# Mutational analysis of a minibinder against a CheY-like chemotaxis protein from Thalassotalea

Target sequence: MQILVVDDKVNIHESIISLLQQYNVDVDVAINGLDGYEKAIVADYDLYIIDHLMPIMDGLQLVKSLKSRPNTADAPILFMTTKQLSYVEKLAEFPLFSAVIHKPIVPESFYQVINQLLPQNTVRQSL

Starting binder sequence: QKKEKEKIQKELEKAIKEMIAINWMLEILIKLYKEEKIDAKTFRKLEKKVRKRRKKLRKRIYKLAKKLQEAKKKEDFKQ

A model of the two together, with the target as the first chain:
């Protein structure tokens, strides 16, 4: 199980990696939409966690690019933003998101969304 | 100054579109080689050219992004 986290801030990468430690997943990071796009064409990801606003290529441009490629179009997208849900719902790209999470990231909210997006045996078993 | 910022932004958008096209070109080239539609010598020659162009374009993209950031700082300082 491979997850790509795309955000221009290293502390966000570190926070998400820490939250995902209880899951049996491998996590790669990218620092902008172009970096994320280039990683997505050379590797297969089961989930994309994509920030809204980034330099060079933003999250909306990246989501559109991933959905336009057959090899990446079916993977779920968790969209991260500081904008209110009412704003996000009006975006033309809204139907492309599998879920939306608000920043700052709250662990309980993050786990609820991740558990919906990563069914099956991705949660590490105690023992 | 406003024209300079807009010019840099347009160049950056064009370069990003070119980068997407270059990466797609590389995917097609690899597919053609795997399907045995081109030989190894042709593949290596073309792949090297595409990767060299991609490297130059990446440098240009990051240079344009830095220029755009600097142009925004100058505009904000005047206000």
């Amino acid at each position: 199980m491979q997850i790509l986290v795309v955000d221009d801030k290293v502390n966000i990468h570190e926070s998400i990696i820490s939250l995902l430690q209880q899951y049996n997943v491998d996590v790669d990071v990218a620092i902008n939409g172009l970096d994320g796009y280039e990683k997505a064409i050379v590797a297969d990801y089961d989930l994309y966690i994509i920030d809204h606003l980034m330099p060079i290529m933003d999250g909306l441009q990246l989501v559109k690019s991933l959905k336009s490629r057959p090899n990446t179009a079916d993977a779920p997208i968790l969209f991260m933003t500081t904008k209110q849900l009412s704003y996000v719902e009006k975006l033309a790209e809204f139907p492309l998101f599998s879920a939306v999470i608000h920043k700052p990231i709250v662990p309980e909210s993050f786990y609820q969304v991740i558990n919906q997006l990563l069914p099956q045996n991705t949660v590490r078993q105690s023992l | 100054q406003k024209k300079e910022k807009e010019k840099i932004q347009k160049e950056l958008e064009k370069a990003i579109k070119e980068m997407i096209a270059i990466n797609w070109m590389l995917e097609i080239l690899i597919k053609l080689y795997k399907e045995e539609k081109i030989d190894a010598k042709t593949f290596r020659k073309l792949e090297k050219k595409v990767r060299k162009r991609r490297k130059k374009l990446r440098k240009r993209i990051y240079k344009l992004a830095k220029k755009l950031q600097e142009a925004k700082k100058k505009e904000d300082f005047k206000q």

All structures and binding effects are computational predictions, and none rests on experimental measurement.

## 1. Candidate E13→D

With E13→D, predicted affinity for the target increases. This mutation in the binder's first helix shortens an acidic side chain, but neither form touches the target consistently, so the contacts leave the gain unexplained. The candidate becomes the parent, the design on which further mutations are made.

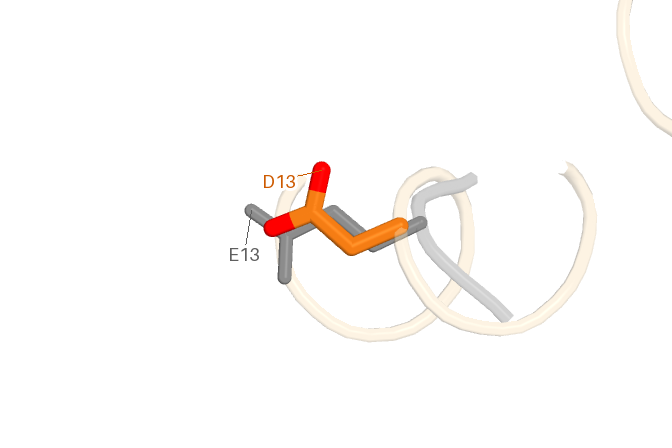
Binder mutation E13→D, with the old side chain gray and the new one orange; target residues, otherwise blue, are too distant to appear. Each close-up shows one of several predicted models, with close polar atoms joined by dashes; the text goes by what most predictions agree on, which may be fewer bonds.

## 2. Candidate L12→Q/W24→I/Y33→H

There is reason to expect that L12→Q/W24→I/Y33→H strengthens binding. Binder position 12 still grazes target I56, and position 33 stays off the interface. The smaller I24 keeps a faint contact with target Y37 but leaves S68, while binder I20 gains packing against target M57. Removing the bulky indole may let the first helix settle, although no mutation is isolated. All three are carried forward.

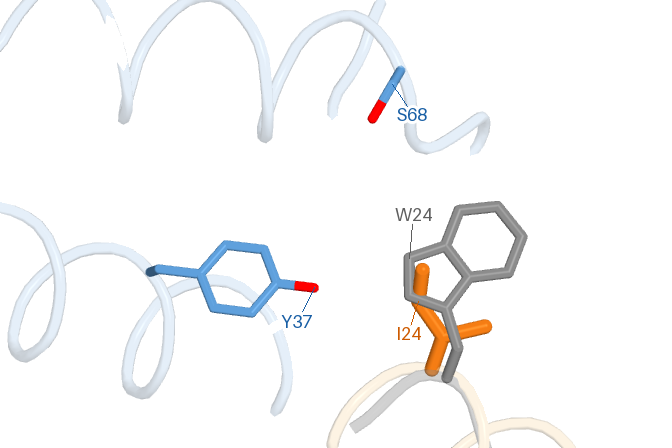
Binder mutation W24→I beside target Y37 and S68.

## 3. Candidate R54→W

With R54→W, the binder is predicted to grip the target far worse. In the parent, R54 on the second helix only brushes target E38 and I41. The candidate has no reliable bound structure, so one can only infer that a rigid indole fits poorly in this setting, or that positive charge near E38 is missed. The parent stands.

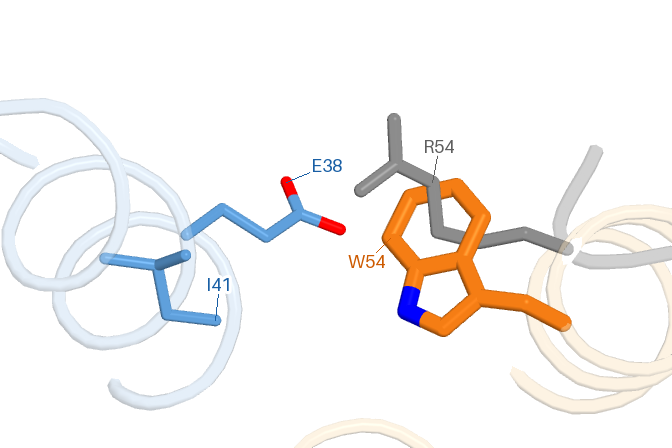
Binder mutation R54→W beside target E38 and I41.

## 4. Candidate D13→G/I24→Y/Y62→W

After D13→G/I24→Y/Y62→W, computed affinity is far lower, and the binder cannot be placed with confidence. Tryptophan removes the hydroxyl of binder Y62, a second-helix residue that hydrogen-bonds to target N32 and rests on I56. Tyrosine restores bulk near target Y37, and glycine may loosen the first helix. Any could be responsible, and none is kept.

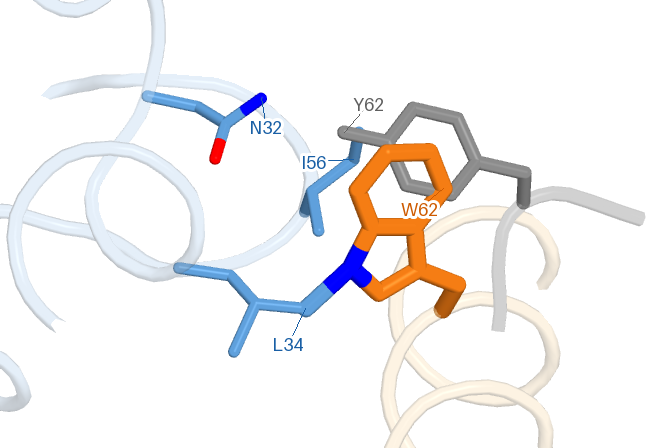
Binder mutation Y62→W with target N32, L34 and I56.

## 5. Candidate Q12→H/E27→D/K31→A/E35→A

Against the parent, Q12→H/E27→D/K31→A/E35→A likely wins on binding. Where binder Q12 merely grazed target I56, H12 hydrogen-bonds to that loop residue's backbone. The shorter D27 preserves the salt bridge to target R69, and positions 31 and 35 remain off the interface. Binder I16 now packs against target M57, I20 moves from M57 to S65, and R58 lies against E38. The hydrogen bond is a plausible contributor, but the credit is shared, and this becomes the parent.

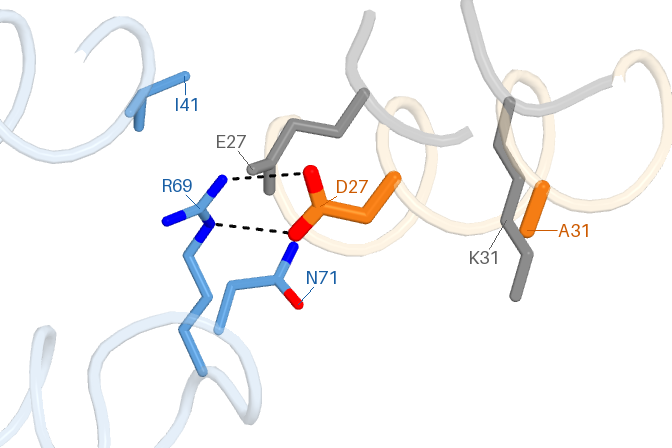
Binder mutations E27→D and K31→A with target I41, R69 and N71.

## 6. Candidate R53→E/Y62→I

In the event of R53→E/Y62→I, affinity will probably increase. Binder position 53 reverses its charge without engaging the target. At position 62, isoleucine gives up the hydrogen bond to target N32 and the packing on I56, keeping only L34. A compact aliphatic group may suit that leucine, or the charge reversal may act indirectly. Both mutations are retained.

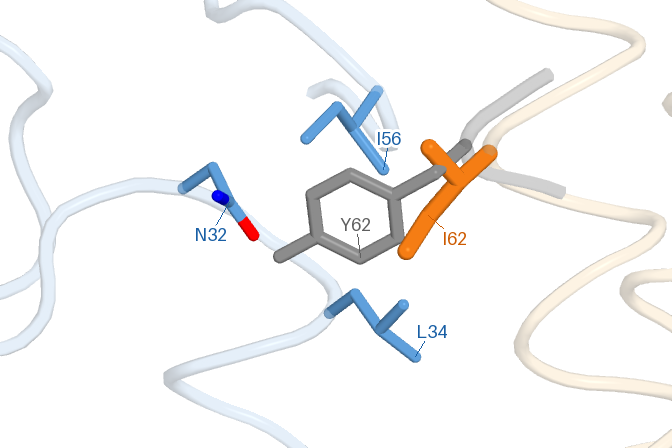
Binder mutation Y62→I with target N32, L34 and I56.

## 7. Candidate H12→F/D27→T/R54→M/A65→V

The mutations H12→F/D27→T/R54→M/A65→V are expected to make binding far weaker, and no dependable complex emerges. In the parent, H12 hydrogen-bonds to target Q61 as well as the I56 backbone, which a phenyl ring cannot do. Threonine lacks the charge that pairs with target R69, valine may crowd target I56, and methionine replaces an arginine that skims target I41. The set is discarded.

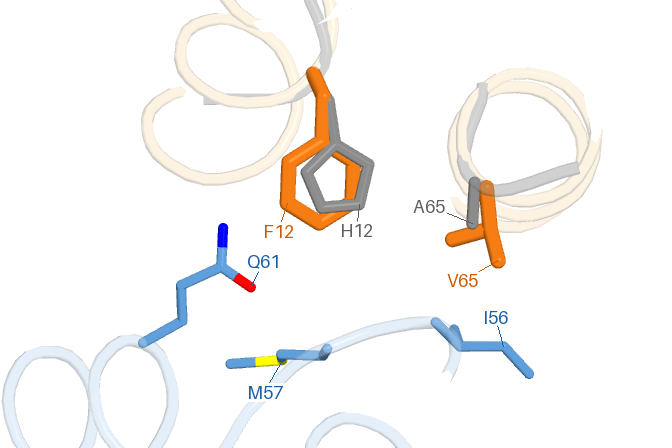
Binder mutations H12→F and A65→V, laid onto the earlier design's pose, with target I56, M57 and Q61.

## 8. Candidate I20→R/N23→R/R58→M

With I20→R/N23→R/R58→M, the modelled grip on the target is far worse, and the binding mode is uncertain. Long, charged side chains replace binder I20, which lies against target S65, and N23, which lies against target Y37 and I41. Burying them would probably be costly. Methionine also forfeits the salt bridge from binder R58 to target E38. The parent is unchanged.

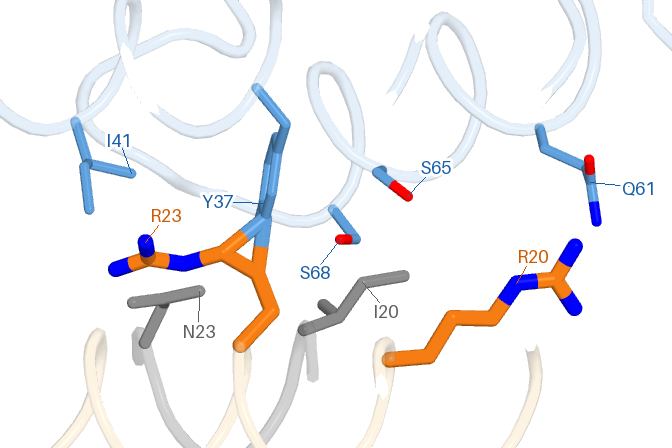
Binder mutations N23→R and I20→R with target Y37, I41, Q61, S65 and S68.

## 9. Candidate H12→Y/I20→L/D27→S/R54→Y

After H12→Y/I20→L/D27→S/R54→Y, predicted affinity is much lower, with no trustworthy placement. Tyrosine can hydrogen-bond, but may be too long to reproduce histidine's bonds to target I56 and Q61. Serine cannot form the salt bridge to target R69. The changes facing target S65 and I41, at binder positions 20 and 54, cannot be judged separately. None is adopted.

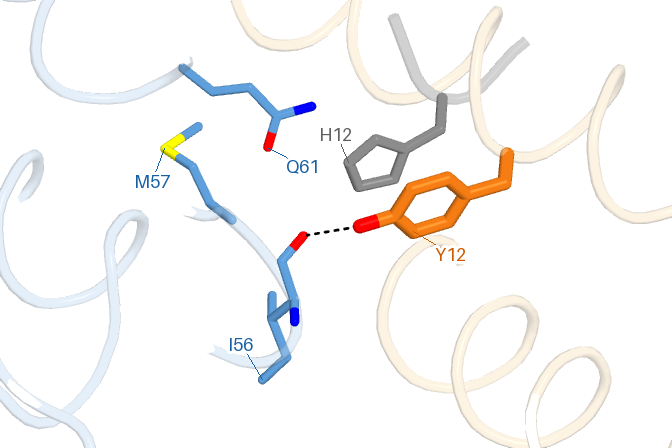
Binder mutation H12→Y with target I56, M57 and Q61.

## 10. Candidate R58→K/I62→F

Against the parent, R58→K/I62→F likely loses on binding by a wide margin. Yet binder K58 keeps the packing and salt bridge with target E38 and adds L34, while F62 reaches target I56 as well as L34. Binder M19 also gains L34. These contacts do not explain the loss, and they show that a fuller interface need not be a better one. The parent stands.

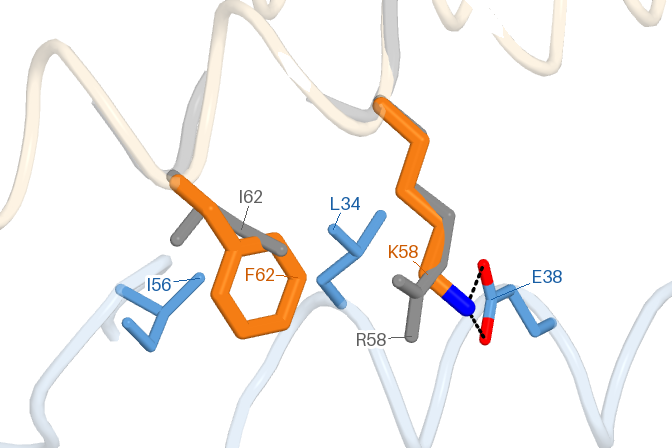
Binder mutations R58→K and I62→F with target L34, E38 and I56.

## 11. Candidate M19→L

In the event of M19→L, affinity will probably stay about the same. Both side chains pack from the binder's first helix against target Y37, suggesting that either hydrophobic residue can cover this ring. M19 is retained.

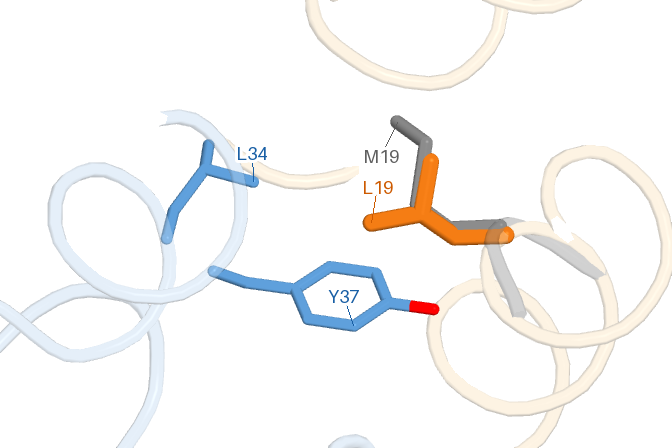
Binder mutation M19→L with target L34 and Y37.

## 12. Candidate I62→M

There is reason to expect that I62→M makes binding far weaker. Methionine packs against target I56 instead of L34, and binder H12 loses its hydrogen bond to target Q61. Because this mutation acts alone, it suggests that side-chain shape at position 62 matters beyond hydrophobicity, perhaps by setting how both helices sit. I62 stays.

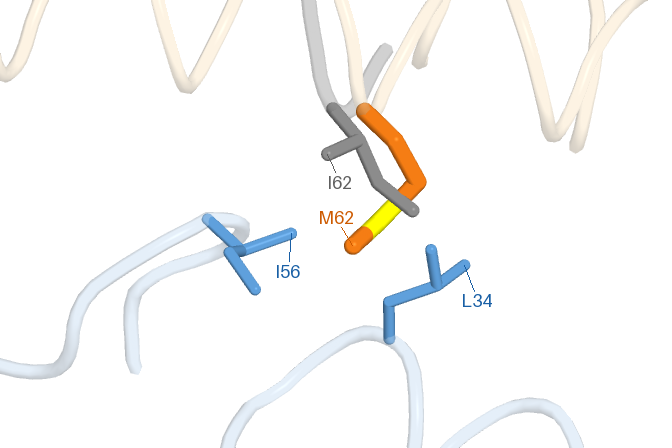
Binder mutation I62→M with target L34 and I56.

## 13. Candidate I24→M/D27→F/R58→Y/A65→V

With I24→M/D27→F/R58→Y/A65→V, the binder is expected to hold the target far less well, and its position is unresolved. Aromatic rings replace the charges that pair with target R69 and E38, a likely source of the loss. Methionine near target S68 and valine against target I56 may also contribute. The candidate is dropped.

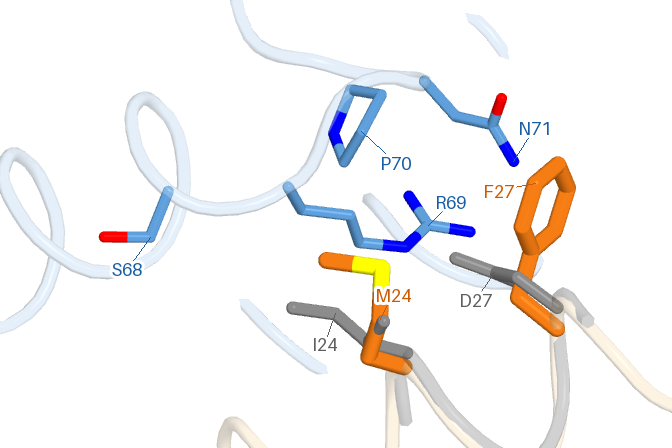
Binder mutations D27→F and I24→M, laid onto the earlier design's pose, with target S68, R69, P70 and N71.

## 14. Candidate H12→V/I24→L/D27→L

After H12→V/I24→L/D27→L, computed affinity is far lower, and no convincing complex forms. Aliphatic side chains can supply neither the hydrogen bonds to target I56 and Q61 nor the salt bridge to R69. These losses seem more consequential than the conservative exchange beside target S68. The parent is kept.

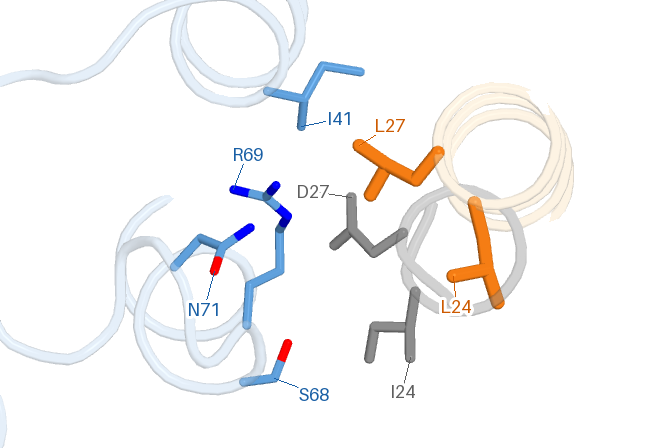
Binder mutations D27→L and I24→L with target I41, S68, R69 and N71.

## 15. Candidate I16→E/N23→Y/I62→F

Against the parent, I16→E/N23→Y/I62→F likely loses heavily on binding, with no well-defined bound arrangement. Glutamate brings charge to a position that faced hydrophobic target M57. The new rings may crowd target Y37 and I41 at binder position 23, and target L34 at position 62. The effects are inseparable, and none of the mutations is kept.

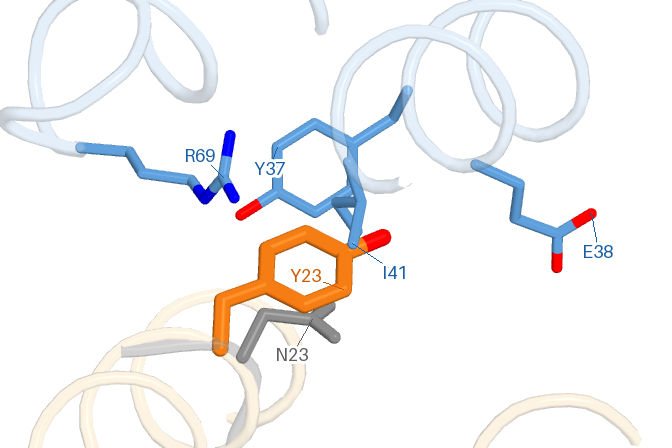
Binder mutation N23→Y, laid onto the earlier design's pose, with target Y37, E38, I41 and R69.

## 16. Candidate I24→N/R54→P

In the event of I24→N/R54→P, affinity will probably decrease. Binder N24 still grazes target S68 and now also R69, while P54 loses the faint contact with target I41. Binder I20 gains packing and N23 a hydrogen bond with target Y37, but H12 loses its bond to target Q61. Proline, lacking a backbone NH, may distort the second helix. The parent stands.

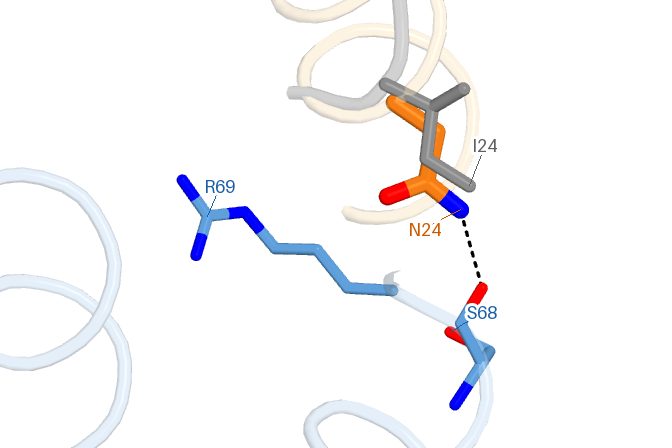
Binder mutation I24→N with target S68 and R69.

## 17. Candidate I20→G/I30→K/R54→W

The mutations I20→G/I30→K/R54→W are expected to strengthen binding. Binder G20 gives up packing on target S65 and only grazes Y37, K30 comes lightly against target I41, and W54 packs on target L34 and E38. Binder M19 gains target M57, and I24 gains R69 and P70.

R54→W alone was strongly unfavorable in candidate 3, so its effect depends on context. Removing the side chain at position 20 may let the helices reseat around the indole, although K30 and the mutations retained in between could also matter. All three are kept.

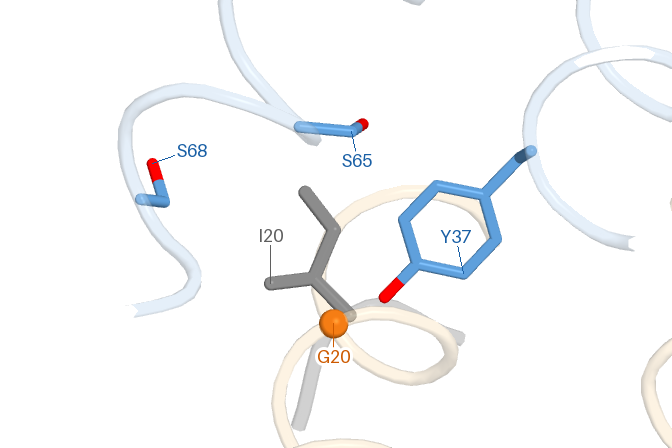
Binder mutation I20→G with target Y37, S65 and S68.

## The final design and what the target favors

Candidate 17 is the best design overall, with a confidently modelled interface and far better predicted binding than the starting binder.

Final binder sequence: QKKEKEKIQKEHDKAIKEMGAINIMLDILKALHKAEKIDAKTFRKLEKKVRKEWKKLRKRIIKLAKKLQEAKKKEDFKQ

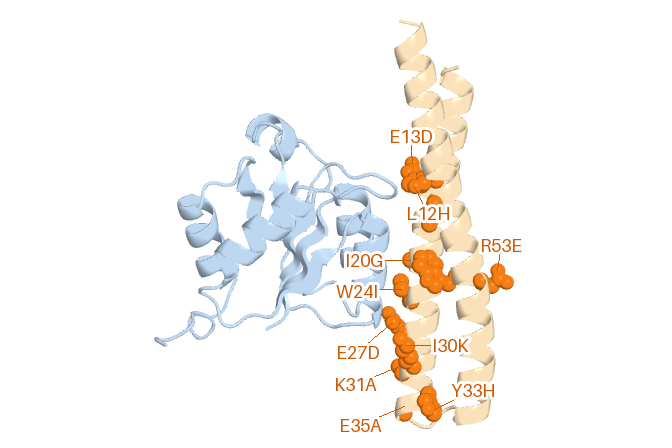
The final complex, with the target pale blue, the binder pale orange and side chains that differ from the start as orange spheres.

On the binder's first helix, the predictions favor polar anchors flanking a largely hydrophobic stretch. H12 hydrogen-bonds to target Q61 and the I56 backbone, while an acidic D27 pairs with target R69 and hydrogen-bonds to N71. Between them, binder I16 covers target M57 and Q61, M19 covers Y37 and M57, the small N23 fits against Y37 and I41, and I24 meets R69 and P70. Leucine appears to serve equally at position 19, at least before position 20 becomes glycine.

On the second helix, they favor R58 opposite target E38, a compact, branched I62 against target L34, and a small A65 against target I56. W54 adds packing on target L34 and E38, but is favored only in the final setting, alongside G20 and K30.

The clearest changes to avoid are methionine at position 62 and tryptophan at 54 without supporting mutations. The predictions also disfavor replacing H12, neutralizing position 27 or 58, introducing charge at 16, 20 or 23, enlarging 23 or 65, and placing phenylalanine or tryptophan at 62 or proline at 54, although these changes appear only in combination with others.